Biochemist: The target is Gp07, from Naesvirus, possibly just one domain of it.

Target sequence: MSVTRRGLTLPKDRYKSMSVKAGVLAGATYPDESGKKLADGTILKKDPRAGLPVAMIAMALNYGTSKLPARPFMEKTIADRSAEWIKGLTVMMTMGYDAEVAMGQIGQAMKDDIKTTISEWPADNNADWAGKKGFNHGLIWTSHLLNSIEQEIVK

The starting design, a 92-residue minibinder: NKNLAYFGAGASISMEDILENSIDKLEDRIEDLEENDGDEDIIEEAEELIERTEKVLEQYGKDPEKEPDDEEIKDILKKANEIISEDYEANQ

Predicted complex (target, then binder):
Amino acid sequence: MSVTRRGLTLPKDRYKSMSVKAGVLAGATYPDESGKKLADGTILKKDPRAGLPVAMIAMALNYGTSKLPARPFMEKTIADRSAEWIKGLTVMMTMGYDAEVAMGQIGQAMKDDIKTTISEWPADNNADWAGKKGFNHGLIWTSHLLNSIEQEIVK
Amino acid sequence: NKNLAYFGAGASISMEDILENSIDKLEDRIEDLEENDGDEDIIEEAEELIERTEKVLEQYGKDPEKEPDDEEIKDILKKANEIISEDYEANQ
């Protein structure tokens, strides 16, 4: 046992870890769109998203369900951009920026890159849903997912 | 003070990530120098810098009691960049 009666034996010189993360706001929920007139003239009787966490719906969109194809926007963004995020942070540090300042700027880039992936997602809705929305664009109907993407520094 | 939900690996970058990337780049540089009969003094500098960087990495952990030595980290990254960058134009 590393803890003894002579005193605490703890690892010395432990650095405070710092990271930057980008994802979906934990407290975000969908408003109730029931009663909305859809583009095909029909009325949405019950909004199945109402009151649900945006993060829960984001997981279902990203991984897919038995009823929804996977639209892995998070994995795609990381695969496309993570090397550039690491490079950007490294360059800023070599230029003399404080780590927290550099991470704040990289976090904004990560947020923007996730939002760009969502905004540029292919027109992959089925025809019936596209007709009801009035447009065809995967991941977007009311833009609540897009608008719930944020970043934070974690210490 | 935002709180974010994450799924899968999430989009996350840490100070450890950039230090580990620096080690990877230095290792690539050493391999390139060894394959091309490069300056052995540069190889030794790169090896020493890797050890220095690994020492910093070992200090990271849960519940830290002190702030990282930002000047040590900046110096490591600057020196690594100097070693890595000397051959970029040579490979074109």
């Amino acid at each position: 046992m590393s803890v003894t009666r002579r005193g605490l034996t703890l690892p010395k010189d432990r650095y405070k870890s710092m990271s930057v993360k980008a994802g979906v706001l934990a407290g975000a929920t969908y408003p109730d769109e029931s009663g909305k007139k859809l583009a095909d003239g029909t009325i949405l009787k019950k909004d199945p998203r109402a009151g649900l966490p945006v993060a829960m719906i984001a997981m279902a969109l990203n991984y897919g369900t038995s009823k929804l194809p996977a639209r892995p926007f998070m994995e795609k963004t990381i695969a496309d951009r993570s090397a550039e995020w690491i490079k950007g942070l490294t360059v800023m540090m070599t230029m003399g920026y404080d780590a927290e300042v550099a991470m704040g700027q990289i976090g904004q880039a990560m947020k923007d890159d996730i939002k760009t992936t969502i905004s540029e997602w292919p027109a992959d809705n089925n025809a019936d849903w596209a007709g009801k929305k009035g447009f065809n664009h995967g991941l977007i109907w009311t833009s609540h997912l897009l608008n719930s993407i944020e970043q934070e520094i974690v210490k | 003070n935002k709180n974010l939900a994450y799924f899968g690996a999430g989009a996350s970058i840490s100070m450890e990530d950039i230090l580990e990337n620096s080690i990877d780049k230095l290792e690539d540089r050493i391999e390139d120098l060894e394959e091309n009969d490069g300056d052995e003094d540069i190889i030794e500098e790169a090896e020493e810098l890797i050890e220095r960087t690994e020492k910093v990495l070992e200090q990271y952990g849960k519940d830290p009691e002190k702030e990282p030595d930002d000047e040590e980290i900046k110096d490591i990254l600057k020196k690594a960049n100097e070693i890595i960058s000397e051959d970029y134009e040579a490979n074109q």

Where is the site?

Structural biologist: It runs along the target's strand from Ser19 to Val24, taking in neighbouring helices, loops and the C-terminal strand. All structures and binding effects here are computational predictions, not measurements.

Biochemist: Each trial swaps binder residues in the reference, the best design so far. Characterise the outcome of A11K.

Structural biologist: Greatly impaired predicted binding. Ala11 sits in a loop against target Ala22, Ile78 and Trp85. Lysine gives no reliable pose, probably because a long, charged chain suits that greasy pocket badly.

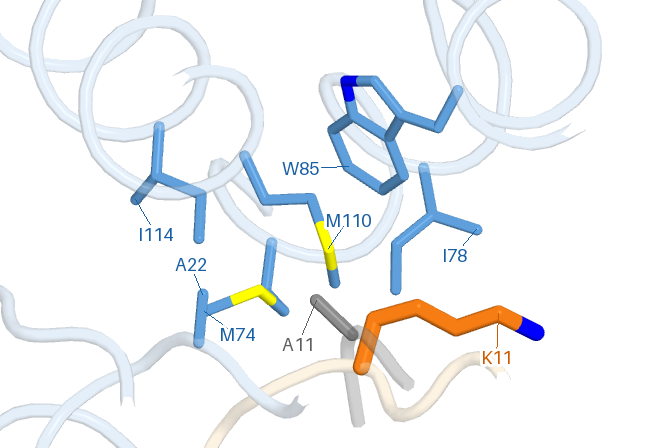
A11K, with the old side chain gray, the new one orange, and target residues including Ala22, Ile78 and Trp85 blue. Dashes in these pictures mark polar contacts in a single prediction; the text counts only contacts that most of the models share.

Biochemist: What's the verdict on D70E?

Structural biologist: Favorable: stronger predicted binding, making this the reference. Asp70, in the third helix, only grazes target Ala99. The longer glutamate hydrogen-bonds to that residue's backbone, apparently outweighing the like charge of target Asp98 nearby.

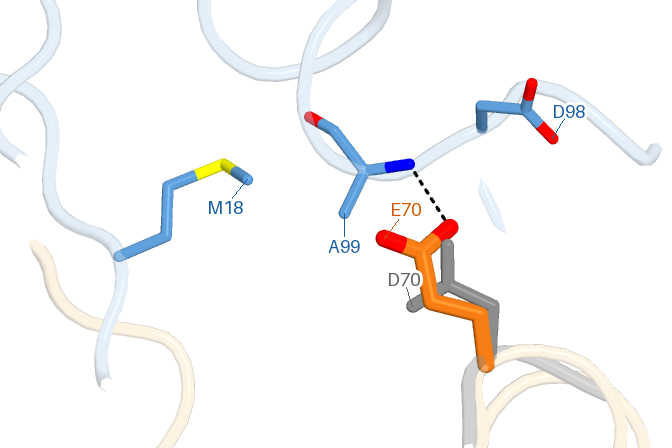
D70E beside target Asp98 and Ala99.

Biochemist: Is S12E a weaker or stronger partner?

Structural biologist: Neither, in the predictions. This strand position keeps touching target Lys21 and gains a hydrogen bond to target Ser19, while binder Met15 loses target Ala99. The reference stands.

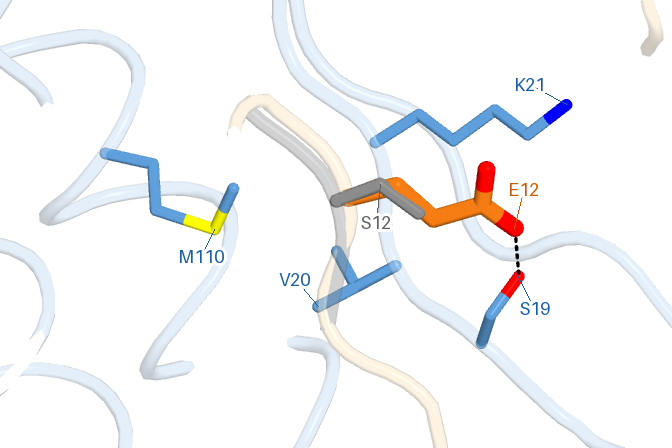
S12E with target Ser19 and Lys21.

Biochemist: Any penalty from A11L, G61E and P68V?

Structural biologist: Yes, a large predicted penalty. The pose shifts, Leu11 trading alanine's contacts for target Val20 and Met110. Glu61 makes no lasting contact, and Val68 loses proline's packing on target Tyr15. Leucine may be too bulky, but no swap is isolated.

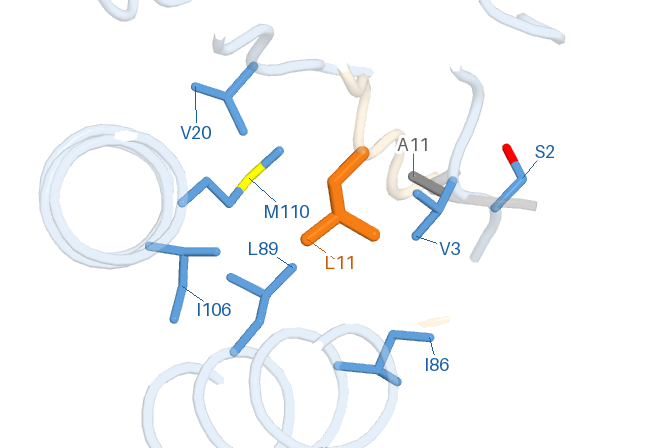
A11L near target Val20 and Met110, with the old binder overlaid on the new pose.

Biochemist: True or false: relative to the reference, V56W favors binding.

Structural biologist: False; it is predicted to disfavor binding. Tryptophan, in the second helix, rests against target Tyr15, which valine only brushes, but binder Ala11 loses its packing on target Ala22. Extra contact here may disturb the fit elsewhere.

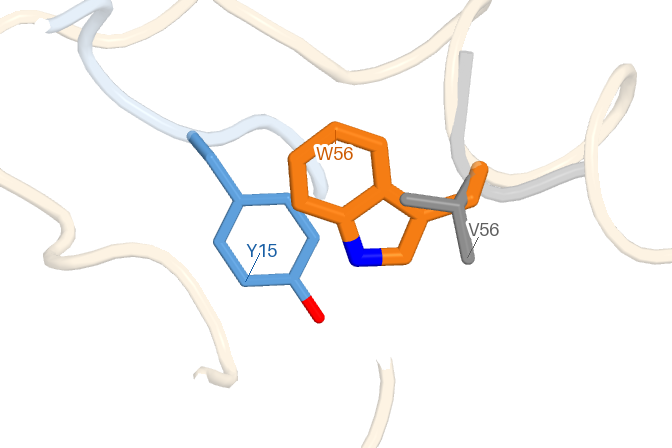
V56W beside target Tyr15.

Biochemist: Are Y6T, Y60F and E65R together likely to hurt?

Structural biologist: No, the predicted interaction stays about the same. Thr6 gives up target Lys21, Phe60 keeps only target Tyr15, and Arg65 loses a backbone bond to target Arg14. Contacts gained elsewhere may compensate. None is kept.

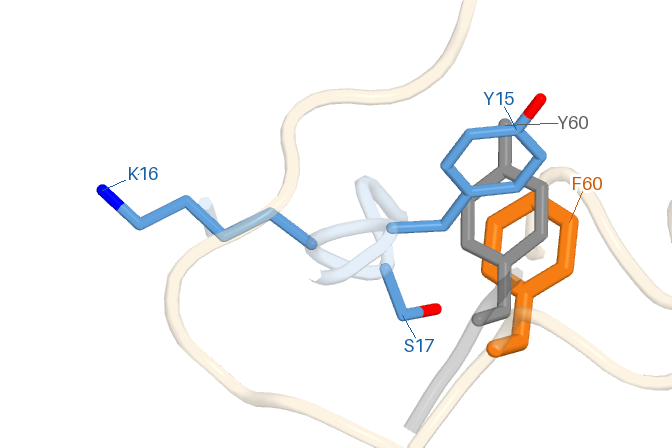
Y60F with target Tyr15, Lys16 and Ser17.

Biochemist: Characterise G8D, E58L and E70A together.

Structural biologist: Sharply impaired binding in the model. Asp8 loses glycine's backbone hydrogen bond to target Tyr63. Ala70 lies against target Tyr15 instead of bonding to target Ala99. Position 58 makes no consistent contact either way. Either lost bond could matter.

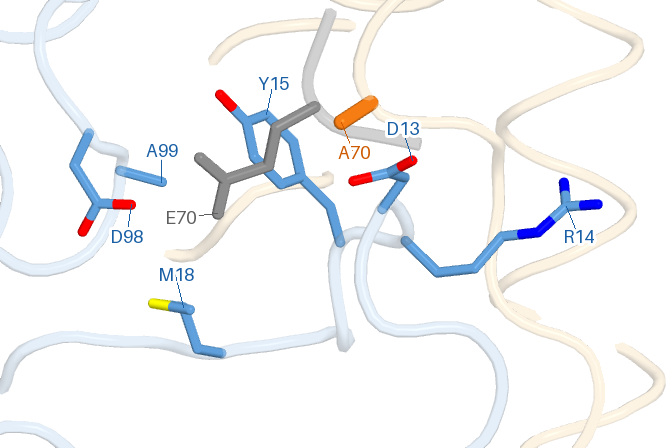
E70A with target Tyr15, Asp98 and Ala99.

Biochemist: Your verdict on A11P with I84L?

Structural biologist: Favorable: computed binding strengthens, and both enter the reference. Pro11 preserves alanine's contacts, including the backbone bond to target Ala22, and adds target Met74, Met110 and Ile114. Its compact ring seems to fill the pocket. Position 84 stays off the interface, so proline is the likelier cause, though not tested alone.

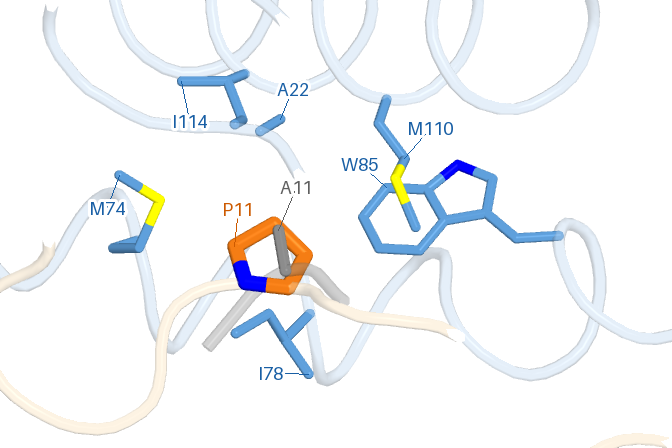
A11P among target Ala22, Met74, Ile78, Trp85, Met110 and Ile114.

Biochemist: Weaker or stronger with A9Y and K62Y?

Structural biologist: Weaker, the model suggests. Ala9 hardly meets the target, whereas Tyr9 lies against target Met59, Asn62 and Tyr63, where binder Phe7 sits in the reference. The pose shifts and binder Asn3 loses its backbone bond to target Ala26. Position 62 remains peripheral. The new ring may compete for occupied space.

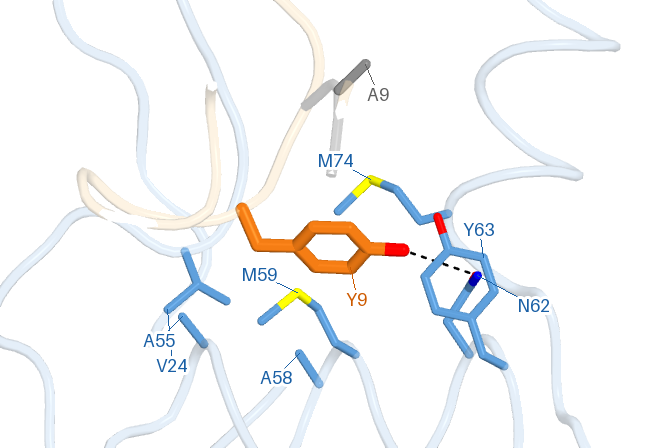
A9Y with target Met59, Asn62 and Tyr63, with the old binder overlaid on the new pose.

Biochemist: Any penalty from P11G, S12G and E70D?

Structural biologist: Yes, a heavy one is predicted. Gly11 abandons proline's pocket, Gly12 stays marginal, Asp70 loses the bond to target Ala99, and the pose moves. Adjacent glycines may leave the segment too flexible, though the blame cannot be divided.

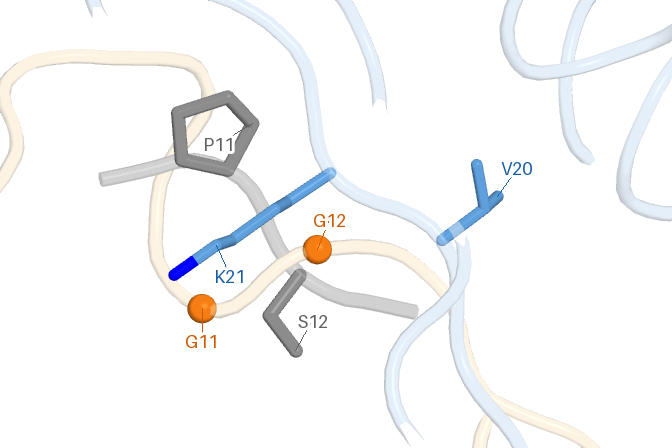
P11G and S12G near target Val20 and Lys21, with the old binder overlaid on the new pose.

Biochemist: True or false: K74E favors binding.

Structural biologist: False; predicted binding falls steeply. Lys74, in the third helix, forms a salt bridge with target Asp98 and hydrogen-bonds to the backbone of target Gly96. Glutamate does neither, and is presumably repelled by the aspartate.

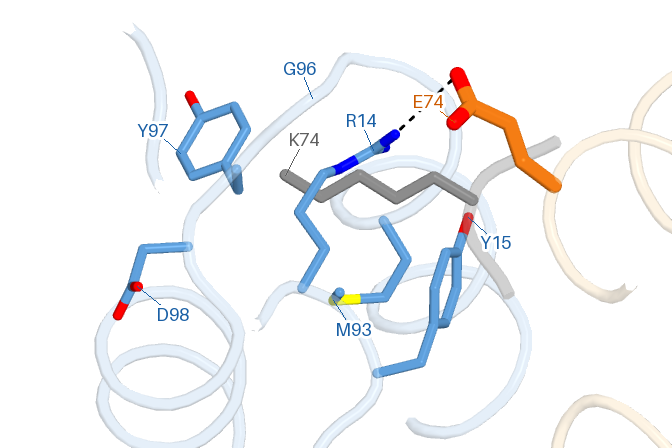
K74E with target Met93, Gly96 and Asp98.

Biochemist: Are A5I, M15L and Y60M likely to hurt?

Structural biologist: No, they are predicted to help, and all join the reference. Ile5 keeps its backbone bond to target Val24 and reaches target Ala55. Leu15, in the first helix, retains target Met93 and Met103 and adds packing on target Met18. Met60 largely gives up tyrosine's contacts with target residues 15 to 17. Snugger hydrophobic packing may explain the gain, but no single swap can be credited.

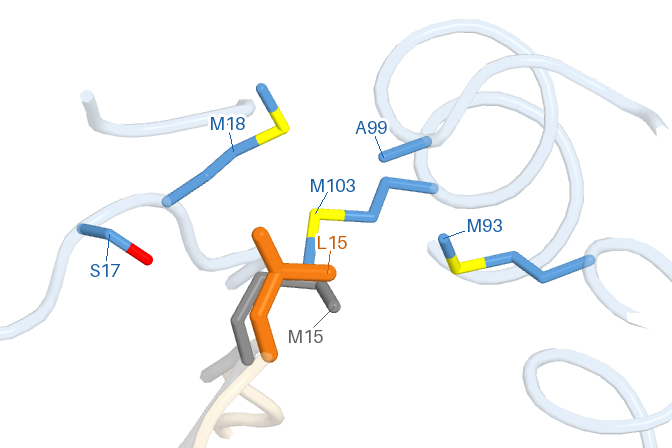
M15L among target Met18, Met93 and Met103.

Biochemist: Characterise K2E, I18N and E70D together.

Structural biologist: Severely impaired predicted binding, with no dependable pose. In the reference, Lys2 pairs with target Glu150, Ile18 covers target Leu89, and Glu70 bonds to target Ala99. Charge reversal, lost hydrophobicity and shorter reach could each contribute.

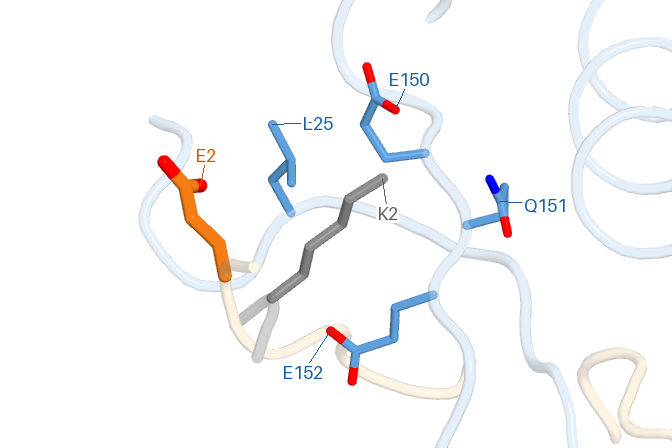
K2E with target Glu150, Gln151 and Glu152.

Biochemist: And the verdict on I13R?

Structural biologist: Unfavorable: much weaker modelled binding. Ile13 pairs its backbone with target Val20 and nestles against target Trp85, Ile86 and Met110. Arginine holds no stable contact, and the binder docks differently. Burying a charge there is probably too costly.

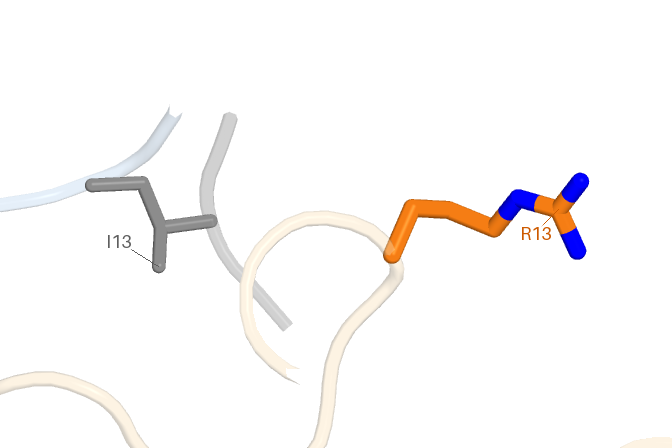
I13R, with the old binder overlaid on the new pose and no target residue near enough to draw.

Biochemist: Is E16D a weaker or stronger partner?

Structural biologist: Apparently neither, by prediction. Binder Glu16 hydrogen-bonds to target Ser17; aspartate exchanges that for a salt bridge with target Arg14, seemingly an even trade. Glutamate stays.

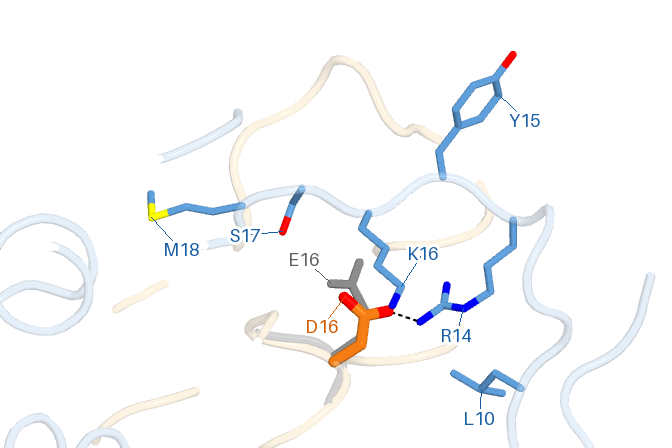
E16D with target Arg14, Lys16 and Ser17.

Biochemist: Any penalty from G10A, S12T and I13T?

Structural biologist: Yes, a large computed penalty, and no credible pose emerges. In the reference, Gly10 skims target Ile78 and Ser12 touches target Lys21. Threonine's smaller, polar side chain may fill Ile13's hydrophobic site poorly, though the other swaps could contribute.

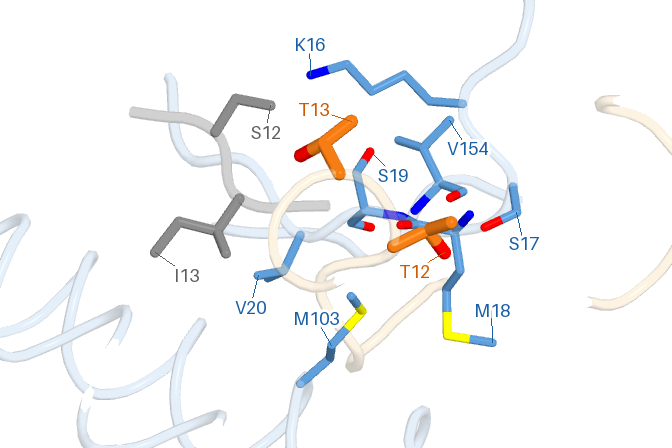
I13T and S12T near target Ser19 and Val20, with the variant overlaid on the earlier pose.

Biochemist: True or false: E70D alone favors binding.

Structural biologist: False; it is expected to disfavor binding. This time aspartate keeps the backbone bond to target Ala99, but no longer packs against it, and binder Glu71 comes near target Asp98. Glutamate's extra length probably allows a better fit.

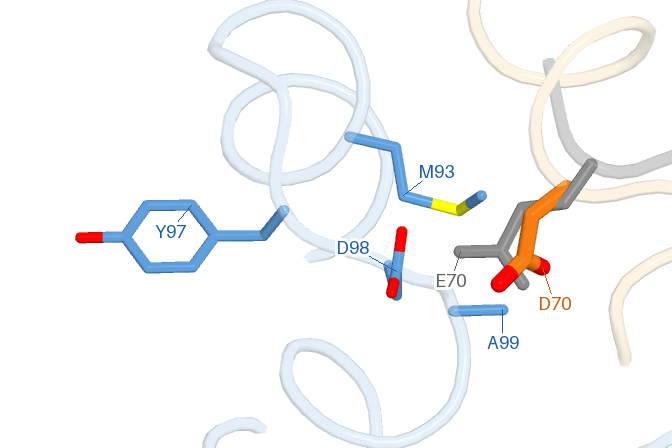
E70D beside target Asp98 and Ala99.

Biochemist: Is K2S likely to hurt?

Structural biologist: No, the predicted interaction hardly changes. Serine loses the salt bridge to target Glu150 but hydrogen-bonds to target Glu152, as binder Asn3 now does too. The bridge seems dispensable, though lysine stays.

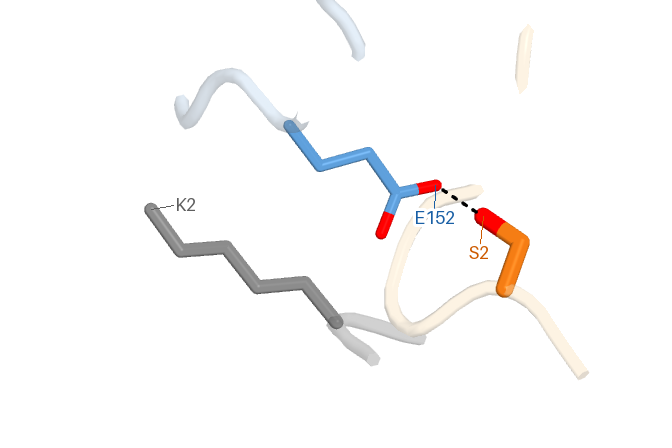
K2S beside target Glu152, with the old binder overlaid on the new pose.

Biochemist: Which design is best overall?

Structural biologist: The one carrying A5I, A11P, M15L, Y60M, D70E and I84L, with a confidently modelled interface and far better predicted binding than the start.

Final sequence: NKNLIYFGAGPSISLEDILENSIDKLEDRIEDLEENDGDEDIIEEAEELIERTEKVLEQMGKDPEKEPDEEEIKDILKKANEILSEDYEANQ

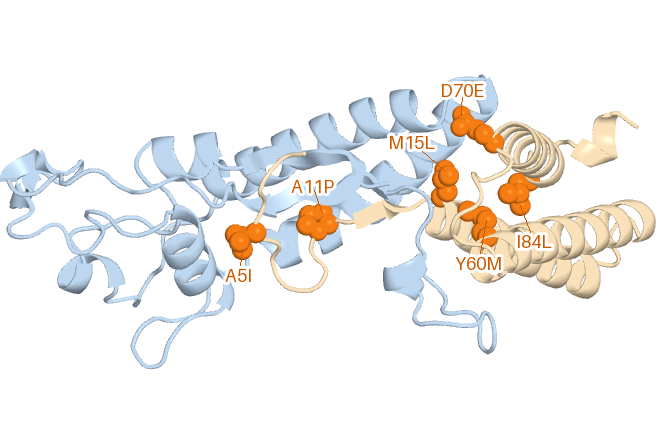
The final complex, target pale blue and binder pale orange, with side chains that differ from the start as orange spheres.

Biochemist: So what does this target want?

Structural biologist: The predictions favor an extended segment whose backbone pairs with target residues 18 to 26, anchored by hydrophobic side chains. On the binder, that means compact proline at 11, isoleucine at 13, and Phe7 against the target's helices, although Phe7 is never varied. Ile5 and Leu15 fit too, with shared credit. Beside target Asp98, the models favor lysine at 74 and glutamate over aspartate at 70. Positions 2, 12 and 16 tolerate the polar swaps tried singly.

They disfavor positive charges at 11 and 13, an acid at 74 and tryptophan at 56. Combinations with leucine or glycine at 11, tyrosine at 9 or threonine at 13 also fare poorly. Extra contacts seem worthwhile only when the anchoring segment stays seated.